# Designing a minibinder for 1-acyl-sn-glycerol-3-phosphate acyltransferase

The target is 1-acyl-sn-glycerol-3-phosphate acyltransferase from a Chloroflexota bacterium.

Target sequence: MTRDVLRRLARLASSSLLRLAVRGLENVPHEGGLLLAMNHLGDADPILVIGFAPREVEVIGKAEILRWPIFGSLARDYGMIPVRRGQPDRETLNMALDVLKSGKALLIAPEGRESRSHTLETAKGGAAFLALHSRVPIVPIAITGTENRKVYSAWMRLKRPCVTLTFGQPFTLPPNIRRQDAADLIMRRISELLPPEYRGVYGSQSVELEQ

Starting binder sequence: DDDDDKHRRLLRAFRKLMRAFFDDDDDSPEEMREDFRAFLRAAAELVDDDDDREVVVRALKAFERIFMREAPFR

Computed backbone of the complex, before any changes:
């Protein structure tokens, strides 16, 4: 099954199973290395980005997914980049860096996992590492409404949950920025796209402005 | 209403698929393949555009070839 078919299926499935609003597609550069940085609330998040981004998006996932019934075959056909438990994170980051340097778009969740608080949590260093060493543009992505418990309980009740997907303005990192400051900048650009209730540890930035 | 009925049928098929995927007592790969096929057929009922219908038909055909090749007990 080709990537084009898989991406169209992801779009059709998402539109059929969700009350979905998509914004900011015009913000996504169509060519060149690109880092797509999303908050992460649930299982649907990467599928939404794969389906609705206006270009092919490379994804990294746990090798265990390749053994899942149905979804393992879909992930293999899509070409999900597998990472193994116990392998050095450096190998994963080097593969991801090669993806970016080859002129491809790569999806990353800077938090490093699905949020447990269902709000933005402190970033891990991986997104900043990739952004600093590739110098590619970064598109912040904000997703709301995909918390697993909410989504799966709605589907069990035969309801379509409300979900938003927003692609923000691309930006590049300032020269000589420190890795932690780069990570914070990426997360703040995601936070700016989210409603206040999703902003978590980055919510205080709105109170620093004039009244 | 007819569109509400089609969405309800889609959601029922999807719910069955999700139960097959996440239920510890129901791990049959063959049942999950049939549930996924039923989900794709239900999705085809919602498609108005000929290009999108062709995508679903190609997915059903590709799904048969992929899973027949990957069946662990041959």
């Amino acid at each position: 099954m080709t990537r084009d078919v898989l991406r169209r299926l992801a779009r059709l499935a998402s539109s059929s199973l969700l009350r979905l609003a998509v914004r900011g597609l015009e913000n996504v550069p169509h060519e060149g290395g690109l880092l797509l940085a999303m908050n992460h609330l649930g299982d649907a998040d990467p599928i939404l980005v794969i389906g609705f981004a206006p270009r092919e998006v490379e994804v990294i996932g746990k090798a265990e997914i390749l053994r899942w019934p149905i979804f393992g075959s879909l992930a293999r056909d899509y070409g999900m980049i597998p990472v193994r438990r116990g392998q050095p994170d450096r190998e994963t980051l080097n593969m991801a860096l090669d993806v970016l340097k080859s002129g491809k778009a790569l999806l990353i969740a800077p938090e490093g996992r699905e949020s447990r608080s269902h709000t933005l949590e402190t970033a891990k260093g991986g997104a900043a590492f990739l952004a600093l060493h590739s110098r590619v543009p970064i598109v912040p992505i904000a997703i709301t409404g995909t918390e697993n418990r909410k989504v799966y309980s709605a589907w069990m009740r035969l309801k379509r949950p409300c979900v938003t997907l927003t692609f923000g303005q691309p930006f590049t990192l300032p020269p000589n920025i420190r890795r932690q400051d780069a990570a914070d900048l990426i997360m703040r650009r995601i936070s700016e796209l989210l409603p206040p209730e999703y902003r978590g540890v980055y919510g205080s930035q709105s109170v620093e402005l004039e009244q | 209403d007819d569109d509400d009925d089609k969405h309800r049928r889609l959601l029922r098929a999807f719910r069955k698929l999700m139960r097959a995927f996440f239920d510890d007592d129901d791990d049959s790969p063959e049942e999950m393949r049939e549930d996924f096929r039923a989900f794709l057929r239900a999705a085809a009922e919602l498609v108005d555009d000929d290009d999108d219908r062709e995508v679903v038909v190609r997915a059903l055909k590709a799904f048969e070839r992929i899973f027949m090749r990957e069946a662990p007990f041959r």

Every structure described here, and every gain, loss or lack of change, is a computational estimate rather than a measurement.

## Step 1: alanine in place of both Met32 and Arg58

On binder helix 2, Met32 rests against target Pro69 and Ile70; on helix 3, Arg58 grazes target Val5. What does trimming both do?

Result: The pair is predicted to impair binding, so the starting design remains the running best. Neither alanine holds a contact. Neighboring interactions shift too, with binder Phe36 leaving target Ile70 as binder Phe21 and Ile66 reach it. Lost nonpolar packing is a plausible cause.

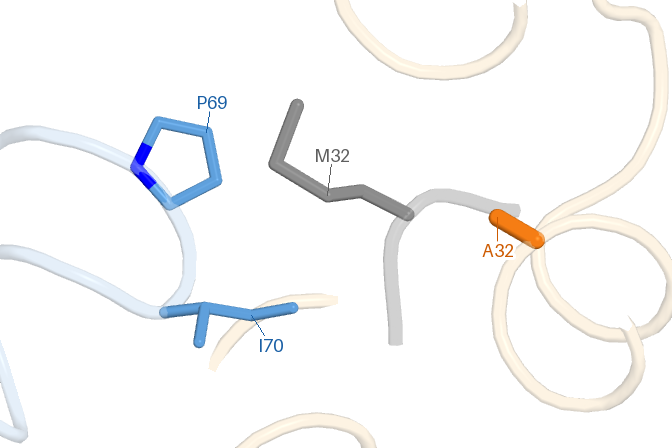
Alanine (orange) in place of Met32 (gray), with target Pro69 and Ile70 (blue). Throughout, dashed lines are the polar contacts of just the one model drawn; a bond that most other predictions lack is treated as absent in the text.

## Step 2: tryptophan in place of Arg12, glutamate in place of Asp52

Binder Arg12, on helix 1, touches target Leu158. Asp52, on helix 3, forms a salt bridge with target Arg8 and touches target Leu12. How do larger side chains fare?

Result: They are computed to be unfavorable and are dropped. The binder cannot be placed reliably, so no contacts explain the loss.

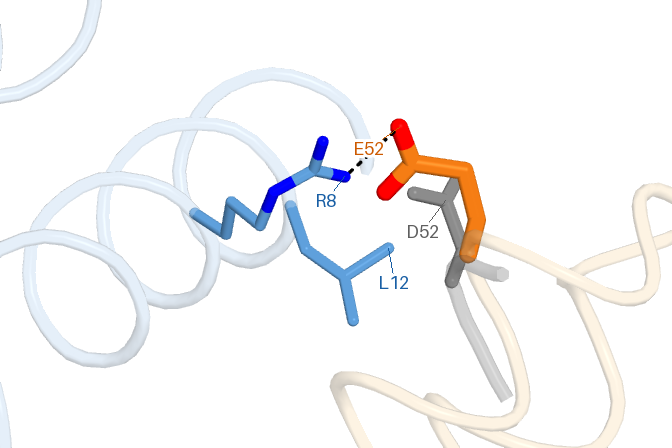
Glutamate in place of Asp52, with target Arg8 and Leu12.

## Step 3: tyrosine in place of Arg15, tryptophan in place of Ile66

Binder Arg15, on helix 1, lies against target Met156 and Leu158 and hydrogen-bonds to the Met156 backbone. Ile66, on helix 3, skims target Met1, Ser73 and Asp77. What happens when both become aromatic?

Result: The mutations are predicted to impair binding severely and are discarded. No dependable pose emerges. Losing arginine's backbone bond or adding tryptophan's bulk could each contribute.

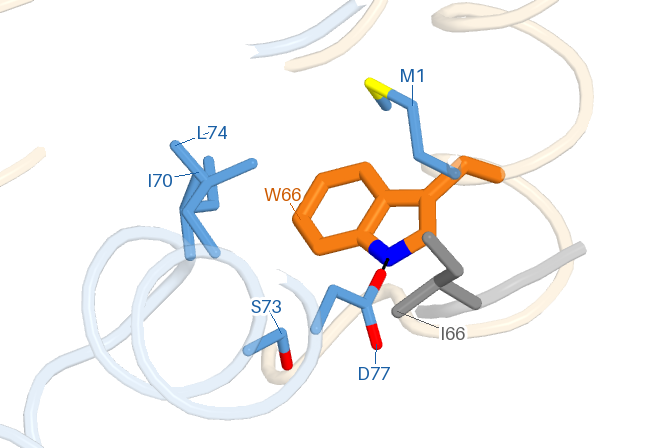
Tryptophan in place of Ile66, with target Met1, Ser73 and Asp77.

## Step 4: arginine in place of Phe21, tyrosine in place of Phe67

Binder Phe21, on helix 1, meets target Trp68, Pro69 and Phe71, while Phe67, on helix 3, meets target Ile70 and Ser73. What does added polarity do here?

Result: It is computed to be unfavorable, and the running best stands. Arg21 retains only target Trp68, and Tyr67 only target Ser73. Both give up nonpolar partners, which may account for the loss.

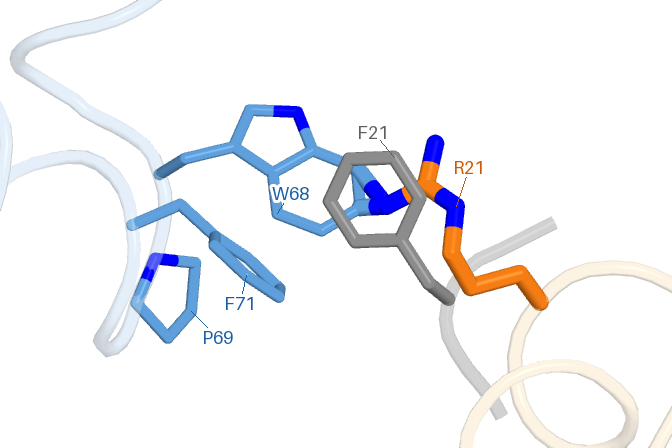
Arginine in place of Phe21, with target Trp68, Pro69 and Phe71.

## Step 5: proline in place of Asp26, arginine in place of Ile66

Asp26 sits in a binder loop without lasting target contact, and binder Ile66 skims target Met1, Ser73 and Asp77. What follows from a more rigid residue and a new positive charge?

Result: Predicted binding is about the same, and neither mutation is kept. Arg66 touches target Ser73 and forms a salt bridge with target Asp77, while Pro26 makes no contact. The cost of taking charged groups out of water may offset the bridge.

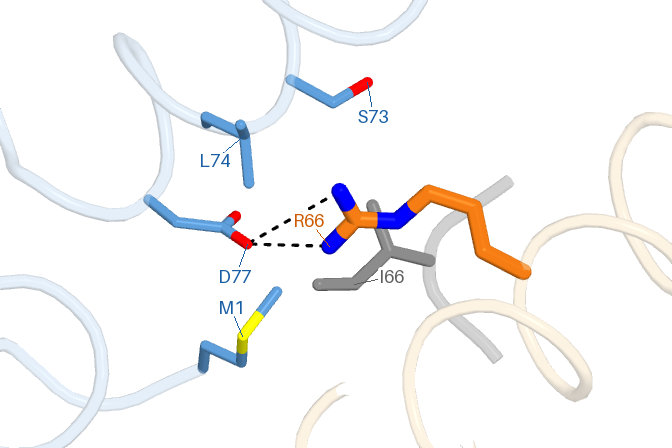
Arginine in place of Ile66, with target Ser73 and Asp77.

## Step 6: leucine in place of Phe14, tyrosine in place of Glu70

Binder Phe14, on helix 1, contacts target Leu17 and Trp155. Glu70, on helix 3, hydrogen-bonds to target Ser73 and pairs with target Arg76. How does this combination fare?

Result: It is computed to be roughly neutral and is not adopted. Leu14 keeps both partners, suggesting that a ring is unnecessary there. Tyr70 trades the polar contacts for packing against target Pro69, which may compensate.

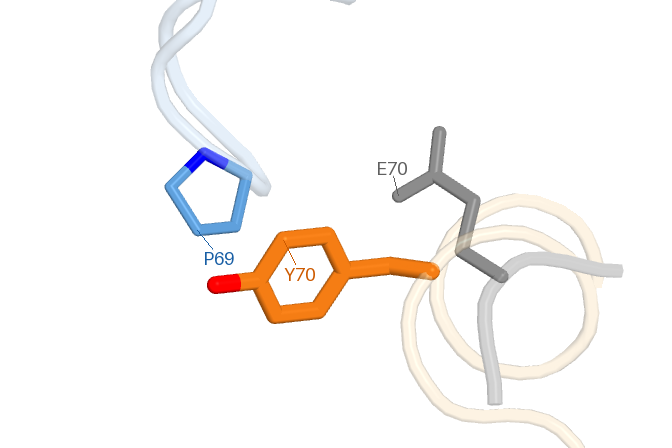
Tyrosine in place of Glu70, with target Pro69 and the old binder overlaid on the new pose.

## Step 7: tyrosine in place of His7, tryptophan in place of Leu11, glutamine in place of Val55

On binder helix 1, His7 touches target Arg160, and Leu11 lies along target Leu158, Lys159 and Arg160. Val55, on helix 3, meets target Arg8 and Leu9. What do two larger rings and an amide do?

Result: The trio is computed to be strongly unfavorable and is set aside. The pose is too uncertain to read. Crowding at binder position 11 and polarity at 55 are possible causes.

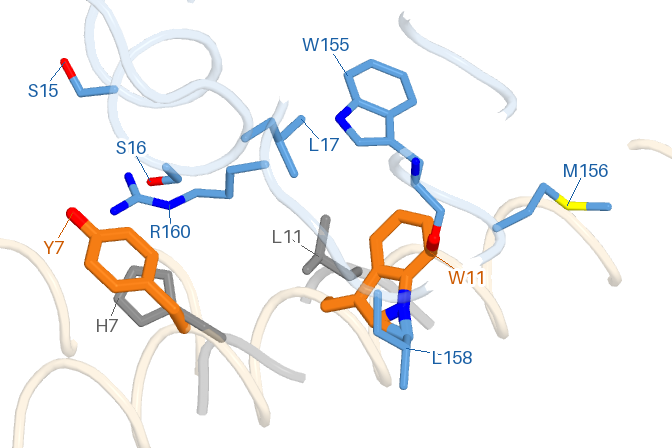
Tryptophan in place of Leu11 and tyrosine in place of His7, with target Ser16, Trp155, Leu158 and Arg160.

## Step 8: asparagine in place of Leu46, serine in place of Arg58

Binder Leu46, on helix 2, brushes target Ser16, and binder Arg58 grazes target Val5. What is the effect of small polar replacements?

Result: Little change in binding is predicted, so the running best stays. Neither new residue holds a contact, and binder Leu10 slips off target Ser16 and Leu17. The two original side chains probably contribute little here.

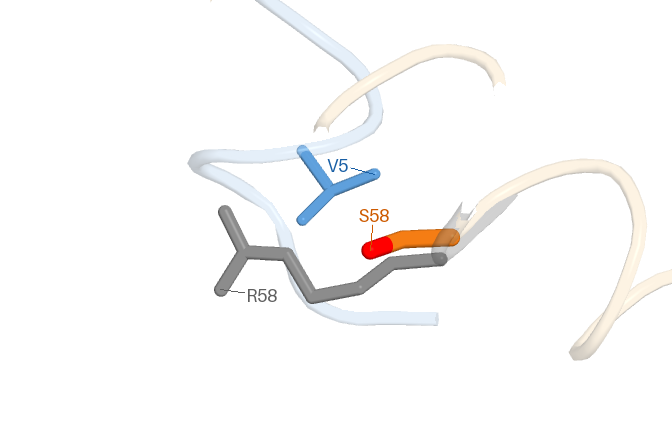
Serine in place of Arg58, with target Val5.

## Step 9: glutamine in place of Leu46, glycine in place of Glu70

Binder Leu46 brushes target Ser16, while binder Glu70 bonds with target Ser73 and Arg76. How do an amide and a glycine compare?

Result: They are predicted to impair binding and are dropped. Neither engages the target, and binder Leu10 again loses its partners. Step 6 tolerates losing Glu70's bonds, so glycine's lack of substitute packing, or its tendency to loosen helices, may matter. Glutamine could also contribute.

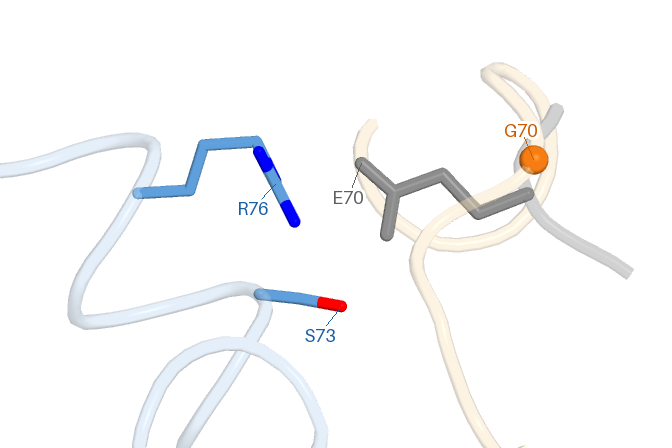
Glycine in place of Glu70, with target Ser73 and Arg76.

## Step 10: isoleucine in place of both Phe36 and Val55, tyrosine in place of Ala62

Binder Phe36, on helix 2, touches target Ile70. On helix 3, Val55 meets target Arg8 and Leu9, and Ala62 meets target Met1. What does redistributing this bulk do?

Result: The combination is predicted to improve binding and becomes the running best. Tyr62 reaches target Thr2, Leu6, Leu74 and Asp77, hydrogen-bonding to the last. Ile36 keeps target Ile70, Ile55 keeps target Arg8, and binder Arg58 gains a salt bridge with target Asp4. Tyrosine's ring and hydroxyl seem suited to this partly nonpolar, partly charged patch, though no mutation is tested alone.

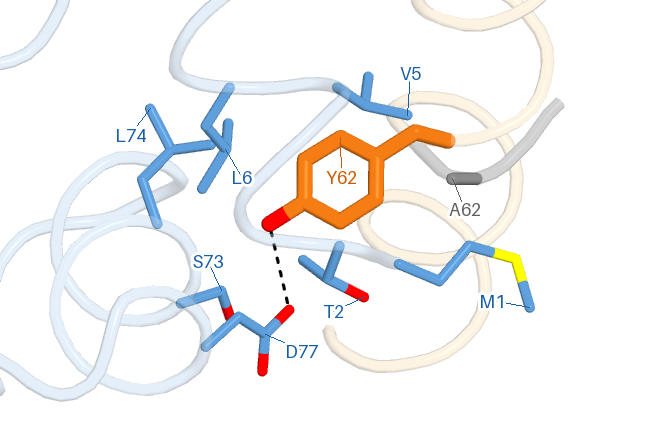
Tyrosine in place of Ala62, with target Thr2, Leu6, Leu74 and Asp77.

## Step 11: glutamate in place of Leu11, asparagine in place of Arg19

On binder helix 1, Leu11 lies along target Leu158, Lys159 and Arg160, and Arg19 touches target Met156. How do an acid near two basic residues and a shorter neighbor fare?

Result: The pair is computed to be highly unfavorable and is rejected. No trustworthy pose is found. Leucine may be covering the nonpolar stems of the target's basic side chains, a role glutamate fills poorly, although losing Arg19 may also count.

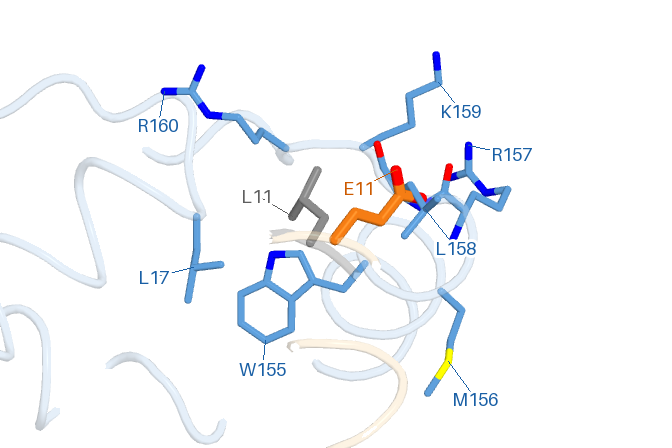
Glutamate in place of Leu11, overlaid on the earlier design's pose, with target Leu158, Lys159 and Arg160.

## Step 12: leucine in place of Phe14, threonine in place of Leu46

Binder Phe14 contacts target Leu17 and Trp155, while binder Leu46 now has no stable partner. What happens when both shrink?

Result: The change is computed to be favorable, and both mutations join the running best. Leu14 keeps the same partners and Thr46 has none, so their own contacts do not explain the gain. The binder may seat differently: its Ile55 reaches target Leu9, and its Tyr62 adds target Met1 and a hydrogen bond to the target Ser73 backbone.

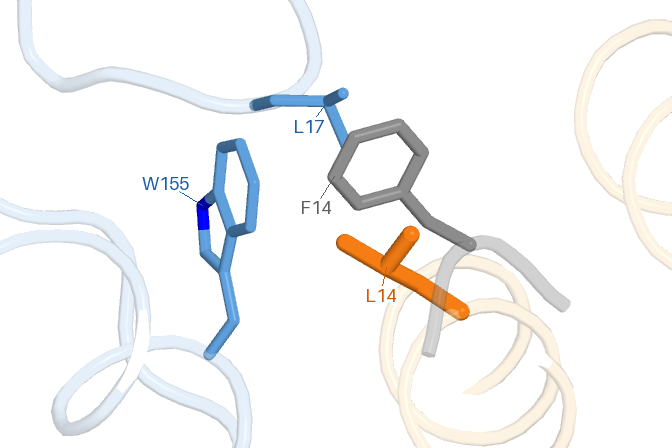
Leucine in place of Phe14, with target Leu17 and Trp155.

## Step 13: leucine in place of Ala43, tyrosine in place of Glu70

In the running best, neither Ala43, on helix 2, nor Glu70 holds a target contact. Does enlarging them matter?

Result: Together they are predicted to improve binding, and both are carried forward. Leu43 reaches target Ala13, and binder Thr46 now hydrogen-bonds to target Ser16. Leucine plausibly fills a gap beside this target helix. Tyr70 makes no lasting contact, but an indirect contribution remains possible.

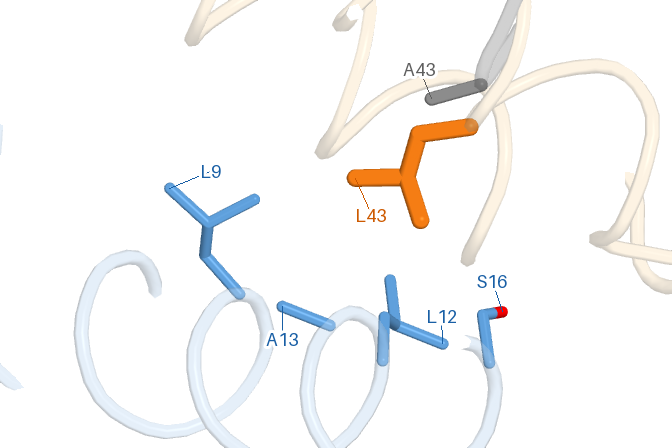
Leucine in place of Ala43, with target Leu9, Leu12, Ala13 and Ser16.

## Step 14: lysine in place of Leu10, glutamate in place of Asp51

Binder Leu10, on helix 1, rests on target Ser16 and Leu17. Asp51, on helix 3, only just reaches target Arg8. What do longer, charged side chains bring?

Result: They are computed to be unfavorable and are not kept. Lys10 retains both partners and hydrogen-bonds to target Ser16, and Glu51 forms a salt bridge with target Arg8. However, binder His7 and Thr46 lose their contacts with that serine. The new bonds may not repay those losses and the cost of a charge beside target Leu17.

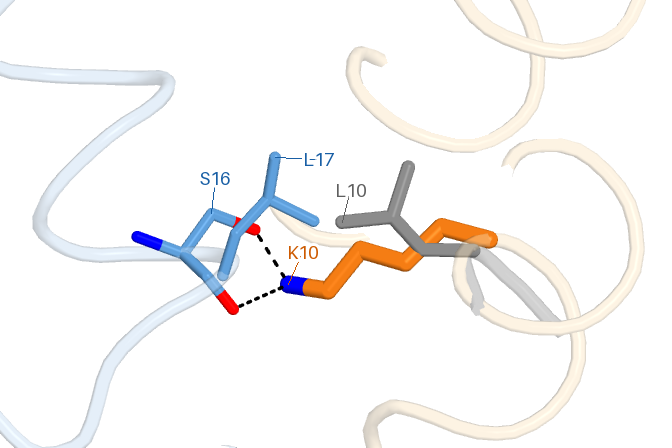
Lysine in place of Leu10, with target Ser16 and Leu17.

## Step 15: aspartate in place of Arg12, leucine in place of Val56

Binder Arg12 touches target Leu158, and Val56, on helix 3, grazes target Leu12. What comes of reversing one charge and extending one nonpolar side chain?

Result: The mutations are predicted to impair binding, leaving the running best unchanged. Leu56 settles against target Leu12, but Asp12 scarcely reaches target Leu158. That weakened contact, or aspartate's poor fit in helices, may outweigh the added packing.

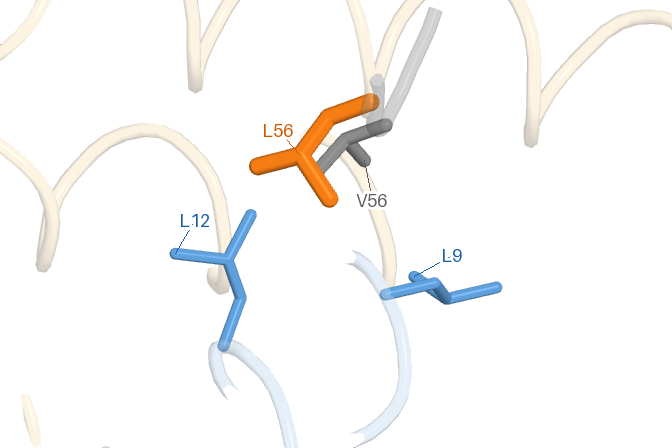
Leucine in place of Val56, with target Leu9 and Leu12.

## Step 16: phenylalanine in place of Leu11, valine in place of Arg15, alanine in place of Ile66

Binder Leu11 now meets target Trp155, Leu158 and Lys159. Binder Arg15 bonds to the target Met156 backbone and touches target Leu158, while binder Ile66 covers target Ile70 and Ser73. How do these nonpolar replacements fare?

Result: The set is predicted to impair binding greatly and is discarded. Phe11 touches more residues, but binder Leu14 loses target Leu17. Val15 gives up the backbone bond and target Leu158, and Ala66 merely brushes target Ser73. These losses probably outweigh anything the ring adds.

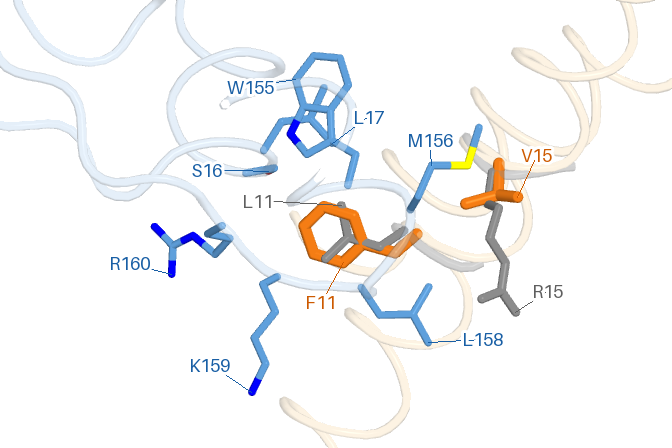
Phenylalanine in place of Leu11 and valine in place of Arg15, with target Trp155, Met156 and Leu158.

## Step 17: arginine in place of His7, glycine in place of Asp25

Binder His7 touches target Ser16 and Arg160, while Asp25, in a binder loop, has no regular partner. What does a shift toward positive charge do?

Result: The effect is computed to be about neutral, and neither mutation is retained. Arg7 lies against target Arg160 despite their like charges, perhaps because water screens the repulsion. Gly25 makes no contact.

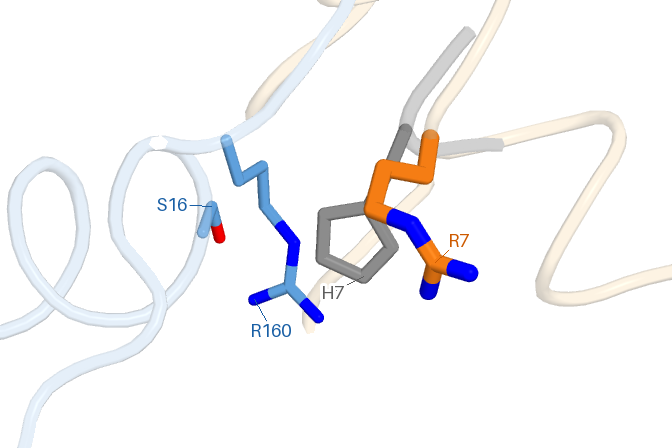
Arginine in place of His7, with target Ser16 and Arg160.

## Step 18: tyrosine in place of Arg12, leucine in place of Arg58

Binder Arg12 touches target Leu158, and binder Arg58 now rests on target Val5. What happens without these two charges?

Result: Predicted binding hardly moves, and the running best stands. Tyr12 only grazes target Leu158, while Leu58 keeps target Val5. Neither arginine seems essential, so losing Arg12 is unlikely by itself to explain steps 2 and 15.

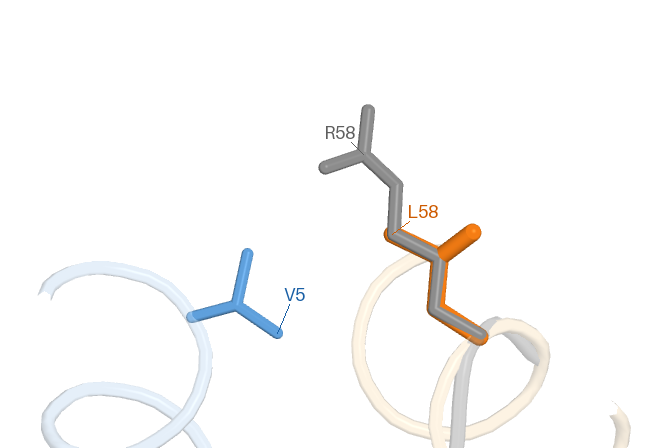
Leucine in place of Arg58, with target Val5.

## The resulting design

The overall best is the design from step 13, which combines Leu14, Ile36, Leu43, Thr46, Ile55, Tyr62 and Tyr70. It is computed to be far more favorable than the start, and its interface is modelled with confidence.

Final binder sequence: DDDDDKHRRLLRALRKLMRAFFDDDDDSPEEMREDIRAFLRALAETVDDDDDREIVVRALKYFERIFMRYAPFR

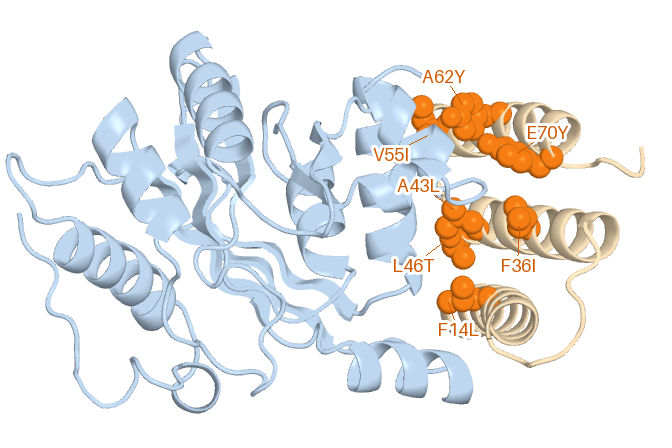
The whole final complex, with the target pale blue, the binder pale orange and side chains that differ from the start as orange spheres.

## What this target wants from a binder

Because the mutations come in groups, preferences at single positions are inferences. On binder helix 1, the predictions favor leucines at 10, 11 and 14 against the patch formed by target Leu17, Trp155 and Leu158, with Arg15 bonding to the target Met156 backbone. On helix 2, they favor nonpolar Ile36 and Leu43 against target Ile70 and Ala13, and a small hydroxyl-bearing residue at 46 for target Ser16.

On helix 3, the favored design pairs Asp52 with target Arg8, sets Ile55 against the same target helix, and covers target Ile70 with Ile66. Tyrosine at 62 offers both a ring for target Met1 and Leu74 and a hydroxyl for target Asp77.

The predictions disfavor combinations that put charge at binder positions 10, 11 or 21, put large rings at 11, remove Arg15, trim Met32 or place glycine at 70. Position 58 appears more forgiving. Overall, they favor well-fitted nonpolar packing supported by hydrogen bonds, and an extra salt bridge does not reliably improve predicted binding.